Side-chain replacements in a minibinder for a CPCC family protein

The target was a CPCC family cysteine-rich protein from Bacillaceae.

Target sequence: MQRTQCPCCKCLTLEERGNDDICIVCDWEDDGQDDPYADKVYGGPNGEYSLSQARENFKAHGTMYNKLEYKPSAKEEEIKSLLINTYKKLDFDKYIKKEEAWKEILYYEEALRNERYSSDI

Starting binder sequence: VELDEYERKILDDMRKAAKKRGLTVEEFLRDFKASAERAKSRWVRRKLMAAVELKKRILEIAASQ

This is the structural model for those sequences.
């Protein structure tokens, strides 16, 4: 299954566009917004953030939210930091072993999902 | 009251997702809501529940057309 880019952070975090998945890197919920309407505020699950504002916030501090609104647990923040760093290496380190980087990404993504969602088993 | 462009896209996406799963749109929303309620992170749960309420409102408007 091929991943697609999140419209906010451009990382390959989504299985498909418009499925209301929360991007695990930037926290944007993909409700199908994109260019050319990135400046509009729709007031859905992303609240008062336009996609453009979310992109600016991600560049500034690694999440779509401003600092006052985003309060992850310490454990979530630790795992997310590791995940973001691995995505950066995948994009910018020409000599990285891509299979190993993807194994780390999948491991960190699963760890973060376990912190955010209950397991029924 | 009519759906705007954004709301219509959400409705279309729900219909596509439900069809892909062999569900009605109502069954899809019930399953989506159940999944959202299982989120243990407060901010994640709040964000997903906002999506649930938006989808519910869109379905109510569509049913009244």
């Amino acid at each position: 299954m091929q991943r697609t880019q999140c419209p906010c952070c451009k990382c390959l975090t989504l299985e498909e566009r418009g499925n209301d998945d929360i991007c695990i890197v930037c926290d944007w919920e993909d409700d199908g917004q994109d260019d050319p309407y990135a400046d509009k505020v729709y007031g859905g699950p992303n609240g008062e953030y336009s996609l453009s504002q979310a992109r600016e916030n991600f560049k500034a501090h690694g999440t779509m939210y401003n600092k006052l609104e985003y309060k992850p647990s310490a454990k979530e923040e630790e795992i997310k930091s590791l995940l973001i760093n691995t995505y950066k290496k995948l994009d910018f380190d020409k000599y990285i072993k891509k299979e190993e980087a993807w194994k780390e990404i999948l491991y960190y993504e699963e760890a973060l999902r376990n912190e955010r969602y209950s397991s029924d088993i | 009251v009519e759906l705007d462009e954004y709301e219509r896209k959400i409705l279309d996406d729900m219909r596509k997702a439900a069809k892909k799963r062999g569900l009605t749109v109502e069954e899809f929303l019930r399953d989506f809501k159940a999944s959202a309620e299982r989120a243990k992170s407060r901010w994640v749960r709040r964000k997903l529940m906002a999506a649930v309420e938006l989808k519910k409102r869109i379905l109510e408007i569509a049913a009244s057309q």

All structures were predicted, and effects on binding were inferred from their computed interface scores rather than measured.

(1) The A51V mutant was far inferior to the starting design by the score. Ala51, in the binder's third helix, had rested against target Pro45, and with valine no reliable binding arrangement was predicted. The site probably lacked room for a branched side chain.

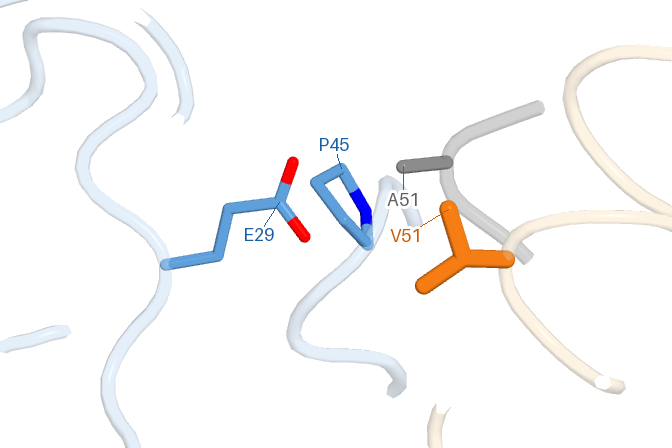
A51V near target Glu29 and Pro45, with the old side chain gray, the new one orange and target residues blue. In every panel, a dashed line is a polar contact in that particular model; the description keeps to bonds found in a majority of the models.

(2) K55T also proved far inferior. Binder Lys55, one turn further along helix 3, had formed a salt bridge with target Asp20. Threonine is short and uncharged, so it could not replace that pairing, which may explain why the mutant could not be placed with confidence.

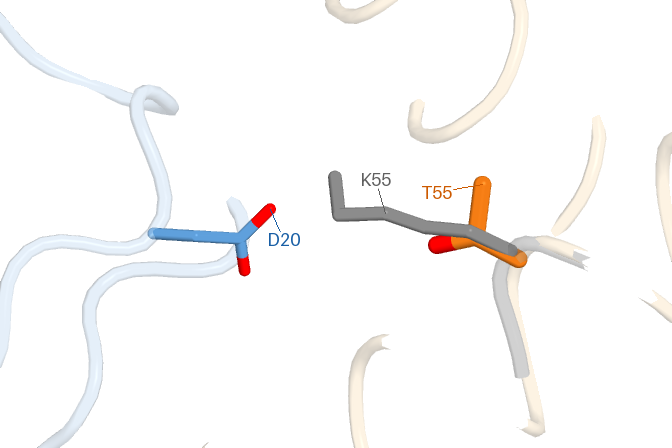
K55T laid onto the earlier design's pose, beside target Asp20.

(3) L54Y was superior by the score and became the best design so far. Leu54 in helix 3 had only grazed target Gly44 and Pro45, whereas tyrosine packed against both, plausibly because a flat ring suits such a loop. The binder also shifted: its Lys9 gained hydrogen bonds to the backbone of target Gly18 and Asp31, while its Lys20 lost a salt bridge with target Glu16.

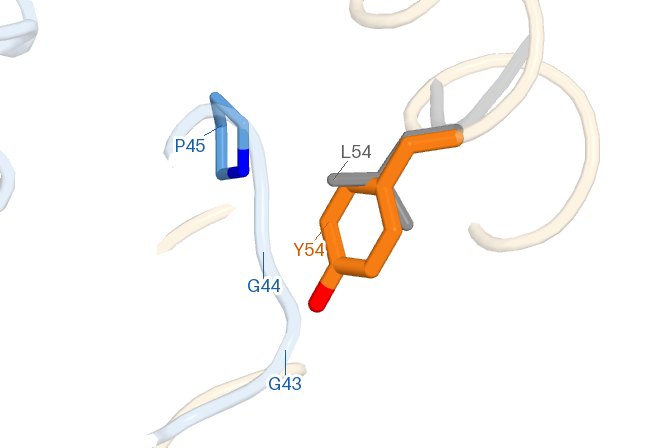
L54Y near target Gly43, Gly44 and Pro45, with the old binder laid onto the new pose.

(4) Y6M+S35R+Y54R was superior again, and all three replacements were carried forward. In helix 1, Met6 gave up tyrosine's hydrogen bond to target Asp31 but lay against Asp31, Gln33 and Tyr42. Arg35 in helix 2, replacing a serine with little contact, paired with target Asp21, and Arg54 traded ring packing for a salt bridge with target Asp31. The pose moved, pairing binder Lys20 and Arg21 with target Glu16. Positive charge seemed to suit this acidic surface, although no single replacement could be credited.

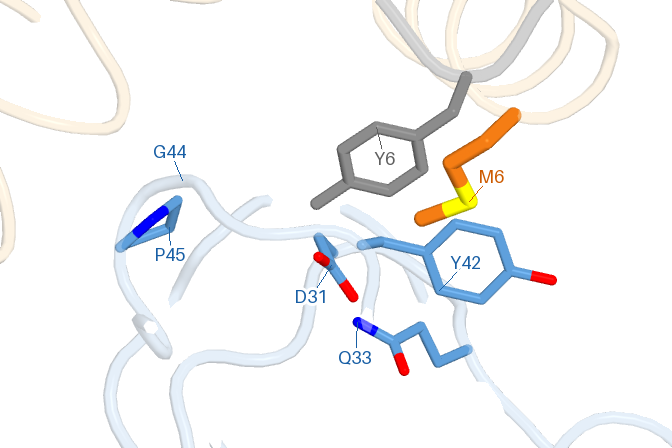
Y6M among target Asp31, Gln33 and Tyr42.

(5) K9M left the score about level and was not kept. Both lysine and methionine at this helix 1 position leaned on target Gly32, suggesting that the contact did not need a charge.

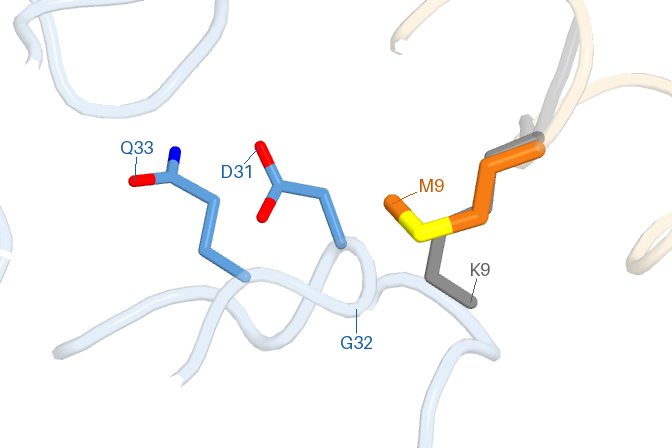
K9M beside target Asp31, Gly32 and Gln33.

(6) With K40S, the mutant was inferior to the best design so far. Binder Lys40, in the loop before helix 3, had lain along target Glu115, Arg116 and Tyr117 and hydrogen-bonded to the backbone of Asn114 and Arg116. Serine merely brushed Tyr117, and new contacts from binder Glu5 apparently did not compensate.

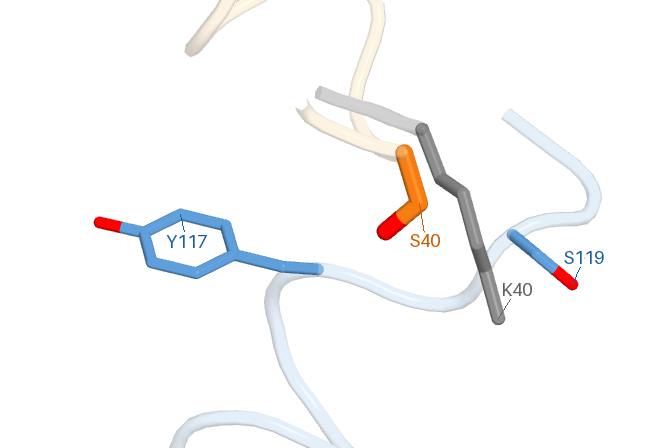
K40S near target Tyr117 and Ser119, with the old binder laid onto the new pose.

(7) A17L+A39W+W43I scored about the same as the best design so far and was set aside. Leu17 in helix 1 added packing against target Glu16 and Asn19, and loop residue 39 switched from target Tyr117 to Arg113. In helix 3, Ile43 touched target Tyr117 but lost tryptophan's contacts with Asp27, Tyr65 and Arg116. Gains and losses may have cancelled.

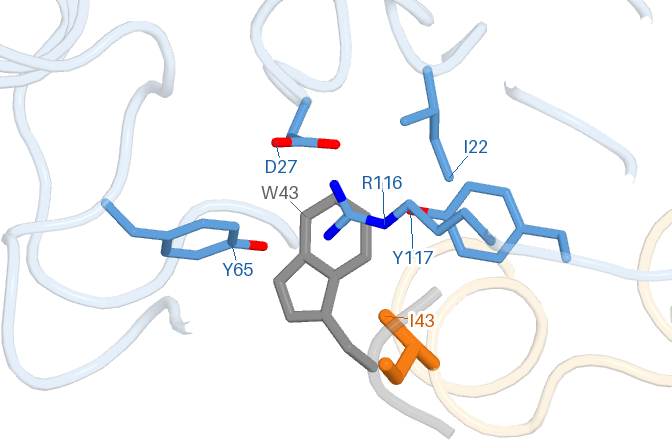
W43I among target Ile22, Asp27, Tyr65, Arg116 and Tyr117.

(8) R54K was far inferior by the score. Lysine kept the charge but exchanged the salt bridge with target Asp31 for a hydrogen bond to the backbone of target Tyr42, and binder Arg21, Ala50 and Ala51 each lost a contact. Arginine's longer reach and broad guanidinium group probably mattered here.

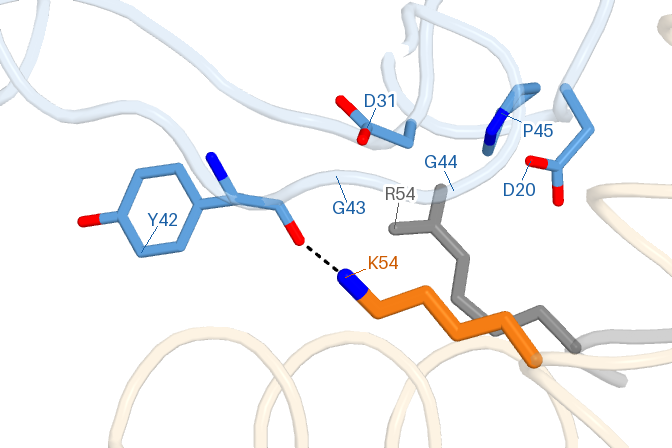
R54K near target Asp20, Asp31 and the loop from Tyr42 to Pro45.

(9) A51Y gave a far inferior mutant. Binder Ala51 had fitted against target Asp20 and Pro45, and tyrosine left the complex without a dependable prediction. Together with the valine result, this pointed to a need for a very small side chain.

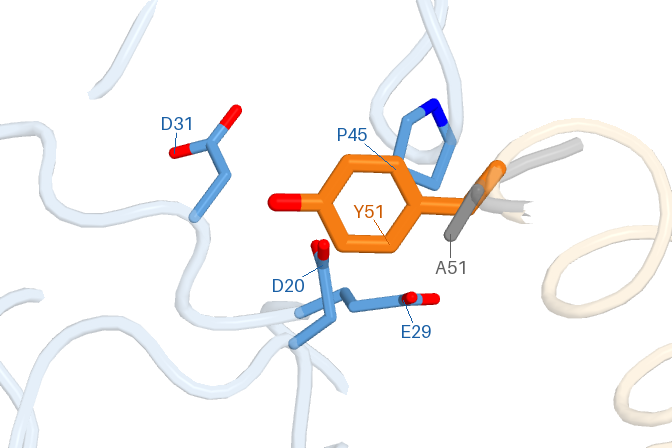
A51Y laid onto the earlier design's pose, near target Asp20, Glu29, Asp31 and Pro45.

(10) By the score, M6R was likewise far inferior. Binder Met6 had nestled against target Asp31, Gln33 and Tyr42, but the mutant found no convincing placement. Despite the nearby aspartate, this site appeared to prefer an uncharged packing residue.

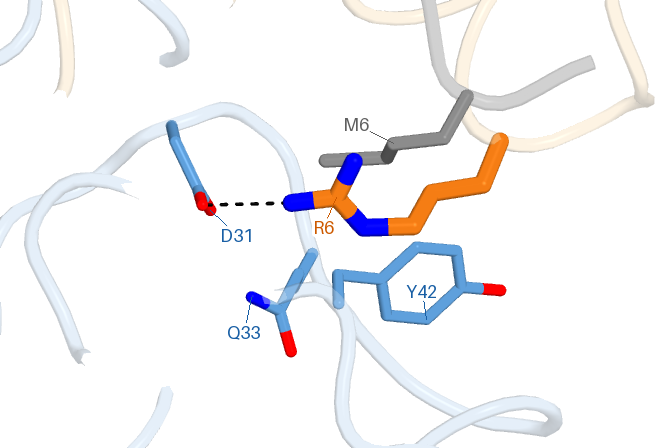
M6R beside target Asp31, Gln33 and Tyr42.

(11) M6Y+R21H+R54M came out far inferior. Tyr6 regained its hydrogen bond to target Asp31, but His21 in helix 1 lost the salt bridge with target Glu16, Met54 lost the one with Asp31, and the binder shifted. Removing two charge pairs was a likely cause, though the effects could not be separated.

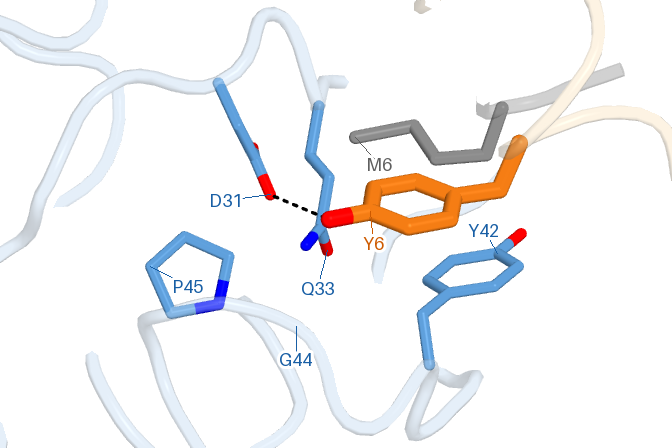
M6Y among target Asp31, Gln33 and Tyr42.

(12) The K40H mutant was inferior. Histidine kept contact with target Tyr117 but lost lysine's other packing and its backbone hydrogen bonds, while binder Ser41 and Arg42 gained bonds to target Asp120. As with serine, a shorter side chain seemed less able to follow this stretch of the target.

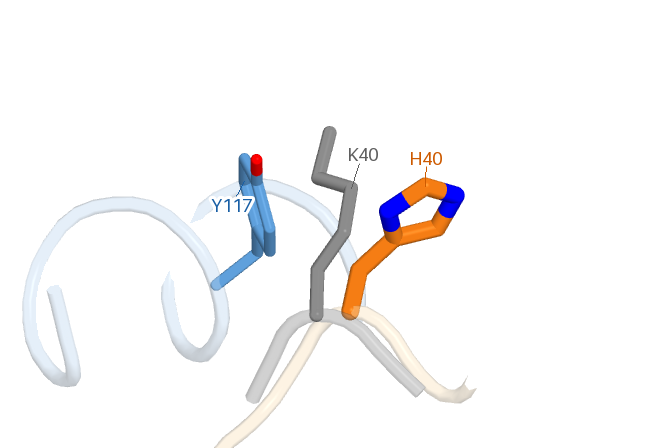
K40H beside target Tyr117, with the old binder laid onto the new pose.

(13) R38Q made little difference to the score and was not adopted. A main-chain hydrogen bond between this helix 2 residue and target Ser118 disappeared. New bonds from binder Ser41 and Arg42 to the target's last two residues, Asp120 and Ile121, may have offset the loss.

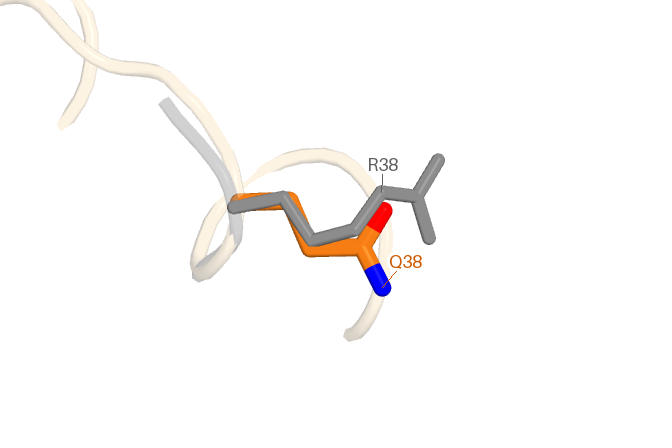
R38Q, with the old binder laid onto the new pose and no target residue close enough to draw.

(14) A17L on its own was superior and joined the best design so far. Leucine packed against target Asn19, which alanine had scarcely reached. Binder Arg21 gained a hydrogen bond to Asn19, and binder Arg35 bonded to the backbone of Asn19 and Asp20, although binder Ala51 and Lys55 stopped packing against Asp20. This suggested that the other replacements in mutant 7 had together masked a benefit from leucine.

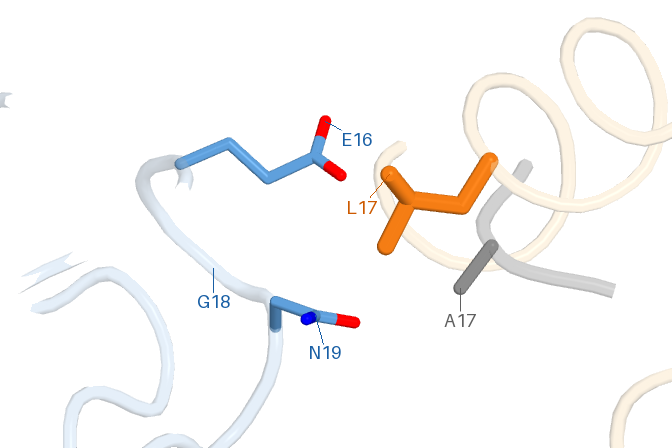
A17L beside target Glu16, Gly18 and Asn19.

(15) D13W+S41L+K47M was far inferior, and no trustworthy complex emerged. Asp13 in helix 1 had made only glancing contact, while loop residue Ser41 had touched target Tyr117 and bonded to Asp120. Lys47 in helix 3 had hydrogen-bonded to target Asn46, Tyr65 and the backbone of Asp27 and Pro45. Methionine could not sustain that network, but either of the other replacements might also have done harm.

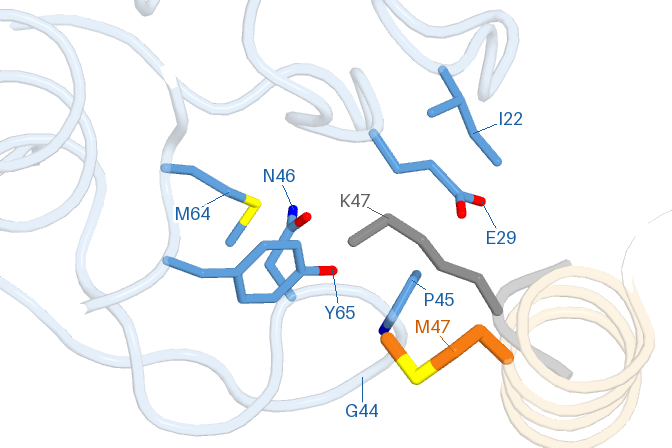
K47M laid onto the earlier design's pose, among target Ile22, Glu29, Pro45, Asn46 and Tyr65.

(16) The score placed M6R+F32Y+R54W as far inferior too. In a shifted pose, Arg6 contacted only target Tyr42, Tyr32 in helix 2 swapped packing against target Asp20 for a hydrogen bond to Glu29, and Trp54 lay on target Gly44 without the Asp31 salt bridge. The result agreed with mutants 8 and 10 but left the effect of Tyr32 unresolved.

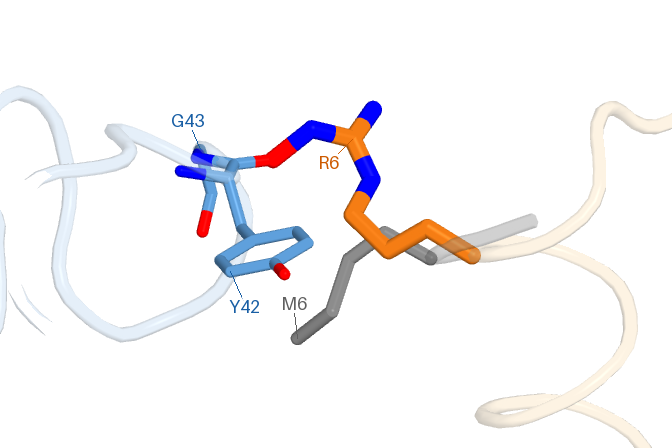
M6R near target Tyr42 and Gly43, with the old binder laid onto the new pose.

(17) K20A+R42K+W43L was inferior by the score. Ala20 in helix 1 lost the salt bridge with target Glu16, and Lys42 in helix 3 let go of target Asp120 and Ile121. Leu43 reached target Tyr65 and Tyr70, whereas tryptophan had spanned Ile22, Asp27, Tyr65 and Tyr117. Any of these losses could have contributed.

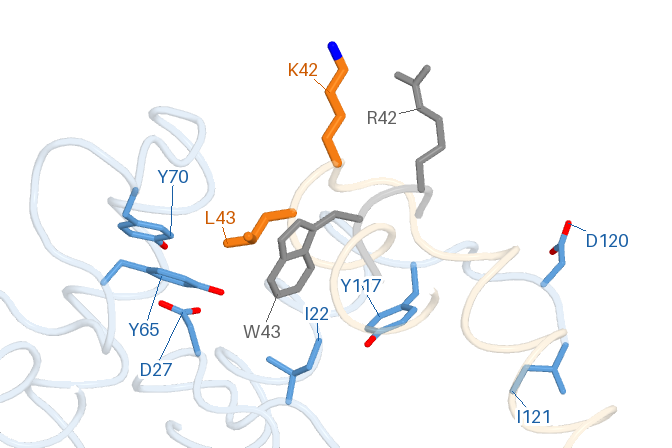
R42K+W43L near target Ile22, Asp27, Tyr65, Tyr70, Tyr117, Asp120 and Ile121.

(18) K9G produced an inferior mutant. Glycine lost the contact with target Gly32 that both lysine and methionine had supplied, and binder Ser41 and Arg42 lost hydrogen bonds to target Asp120. The missing side chain, or glycine's tendency to loosen a helix, could account for the result.

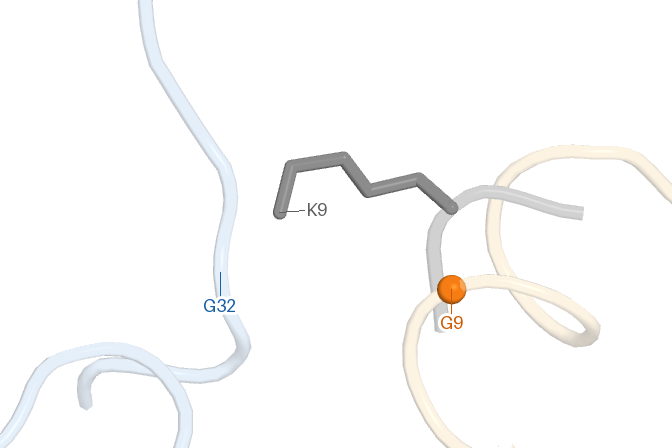
K9G beside target Gly32.

(19) K47R was superior by the score and was kept. Arginine preserved lysine's packing against target Ile22, Glu29 and Pro45, along with its hydrogen-bond network, and added a salt bridge with Glu29. That pairing probably outweighed the lost contact between binder Leu48 and target Ile22.

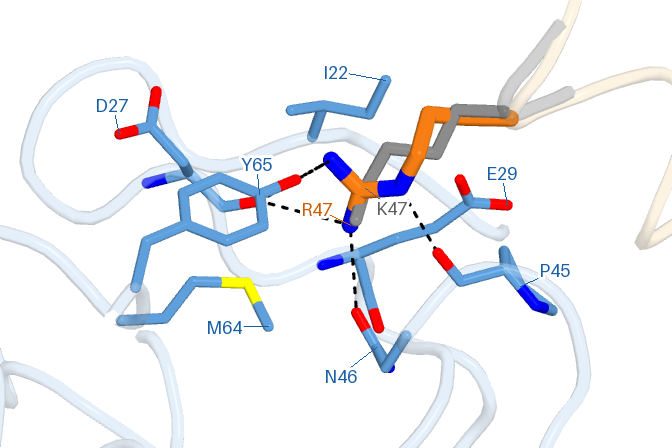
K47R among target Ile22, Asp27, Glu29, Pro45, Asn46 and Tyr65.

The best design overall was mutant 19, which differed from the start by Y6M+A17L+S35R+K47R+L54R. It was far superior to the starting design by the score, and its interface was predicted with confidence.

Final binder sequence: VELDEMERKILDDMRKLAKKRGLTVEEFLRDFKARAERAKSRWVRRRLMAAVERKKRILEIAASQ

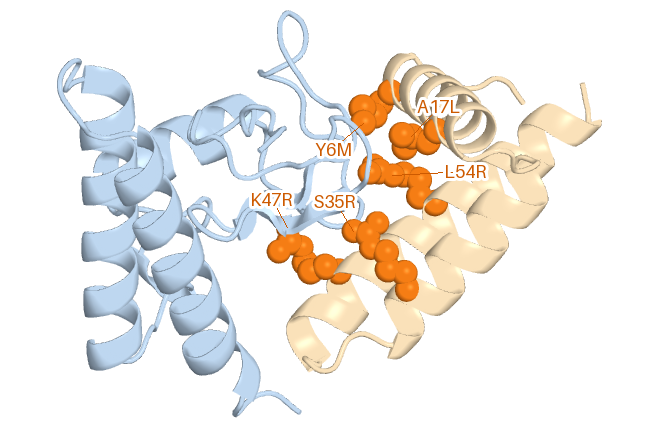
The final complex, with the target pale blue, the binder pale orange and side chains that differ from the start as orange spheres.

Against this target, the predictions favored long, positively charged side chains facing the acidic strands and loops. Binder Arg47 paired with target Glu29 within a network of hydrogen bonds, and binder Arg54 paired with target Asp31; at both positions arginine was superior to lysine. Further salt bridges joined binder Lys20 and Arg21 to target Glu16, Arg35 to target Asp21, Lys55 to target Asp20 and Arg42 to target Asp120.

Around these charges, the predictions favored close packing: an uncharged residue such as methionine at binder position 6, a long side chain at 9, leucine at 17 and alanine at 51. Binder Trp43 covered a broad patch, though it was never replaced alone. Lysine was preferred at binder position 40 when tested, although it was not among the final contacts. The replacements to avoid, by these predictions, were larger residues at 51, arginine at 6, glycine at 9, and those that removed the salt bridges at 54 or 55.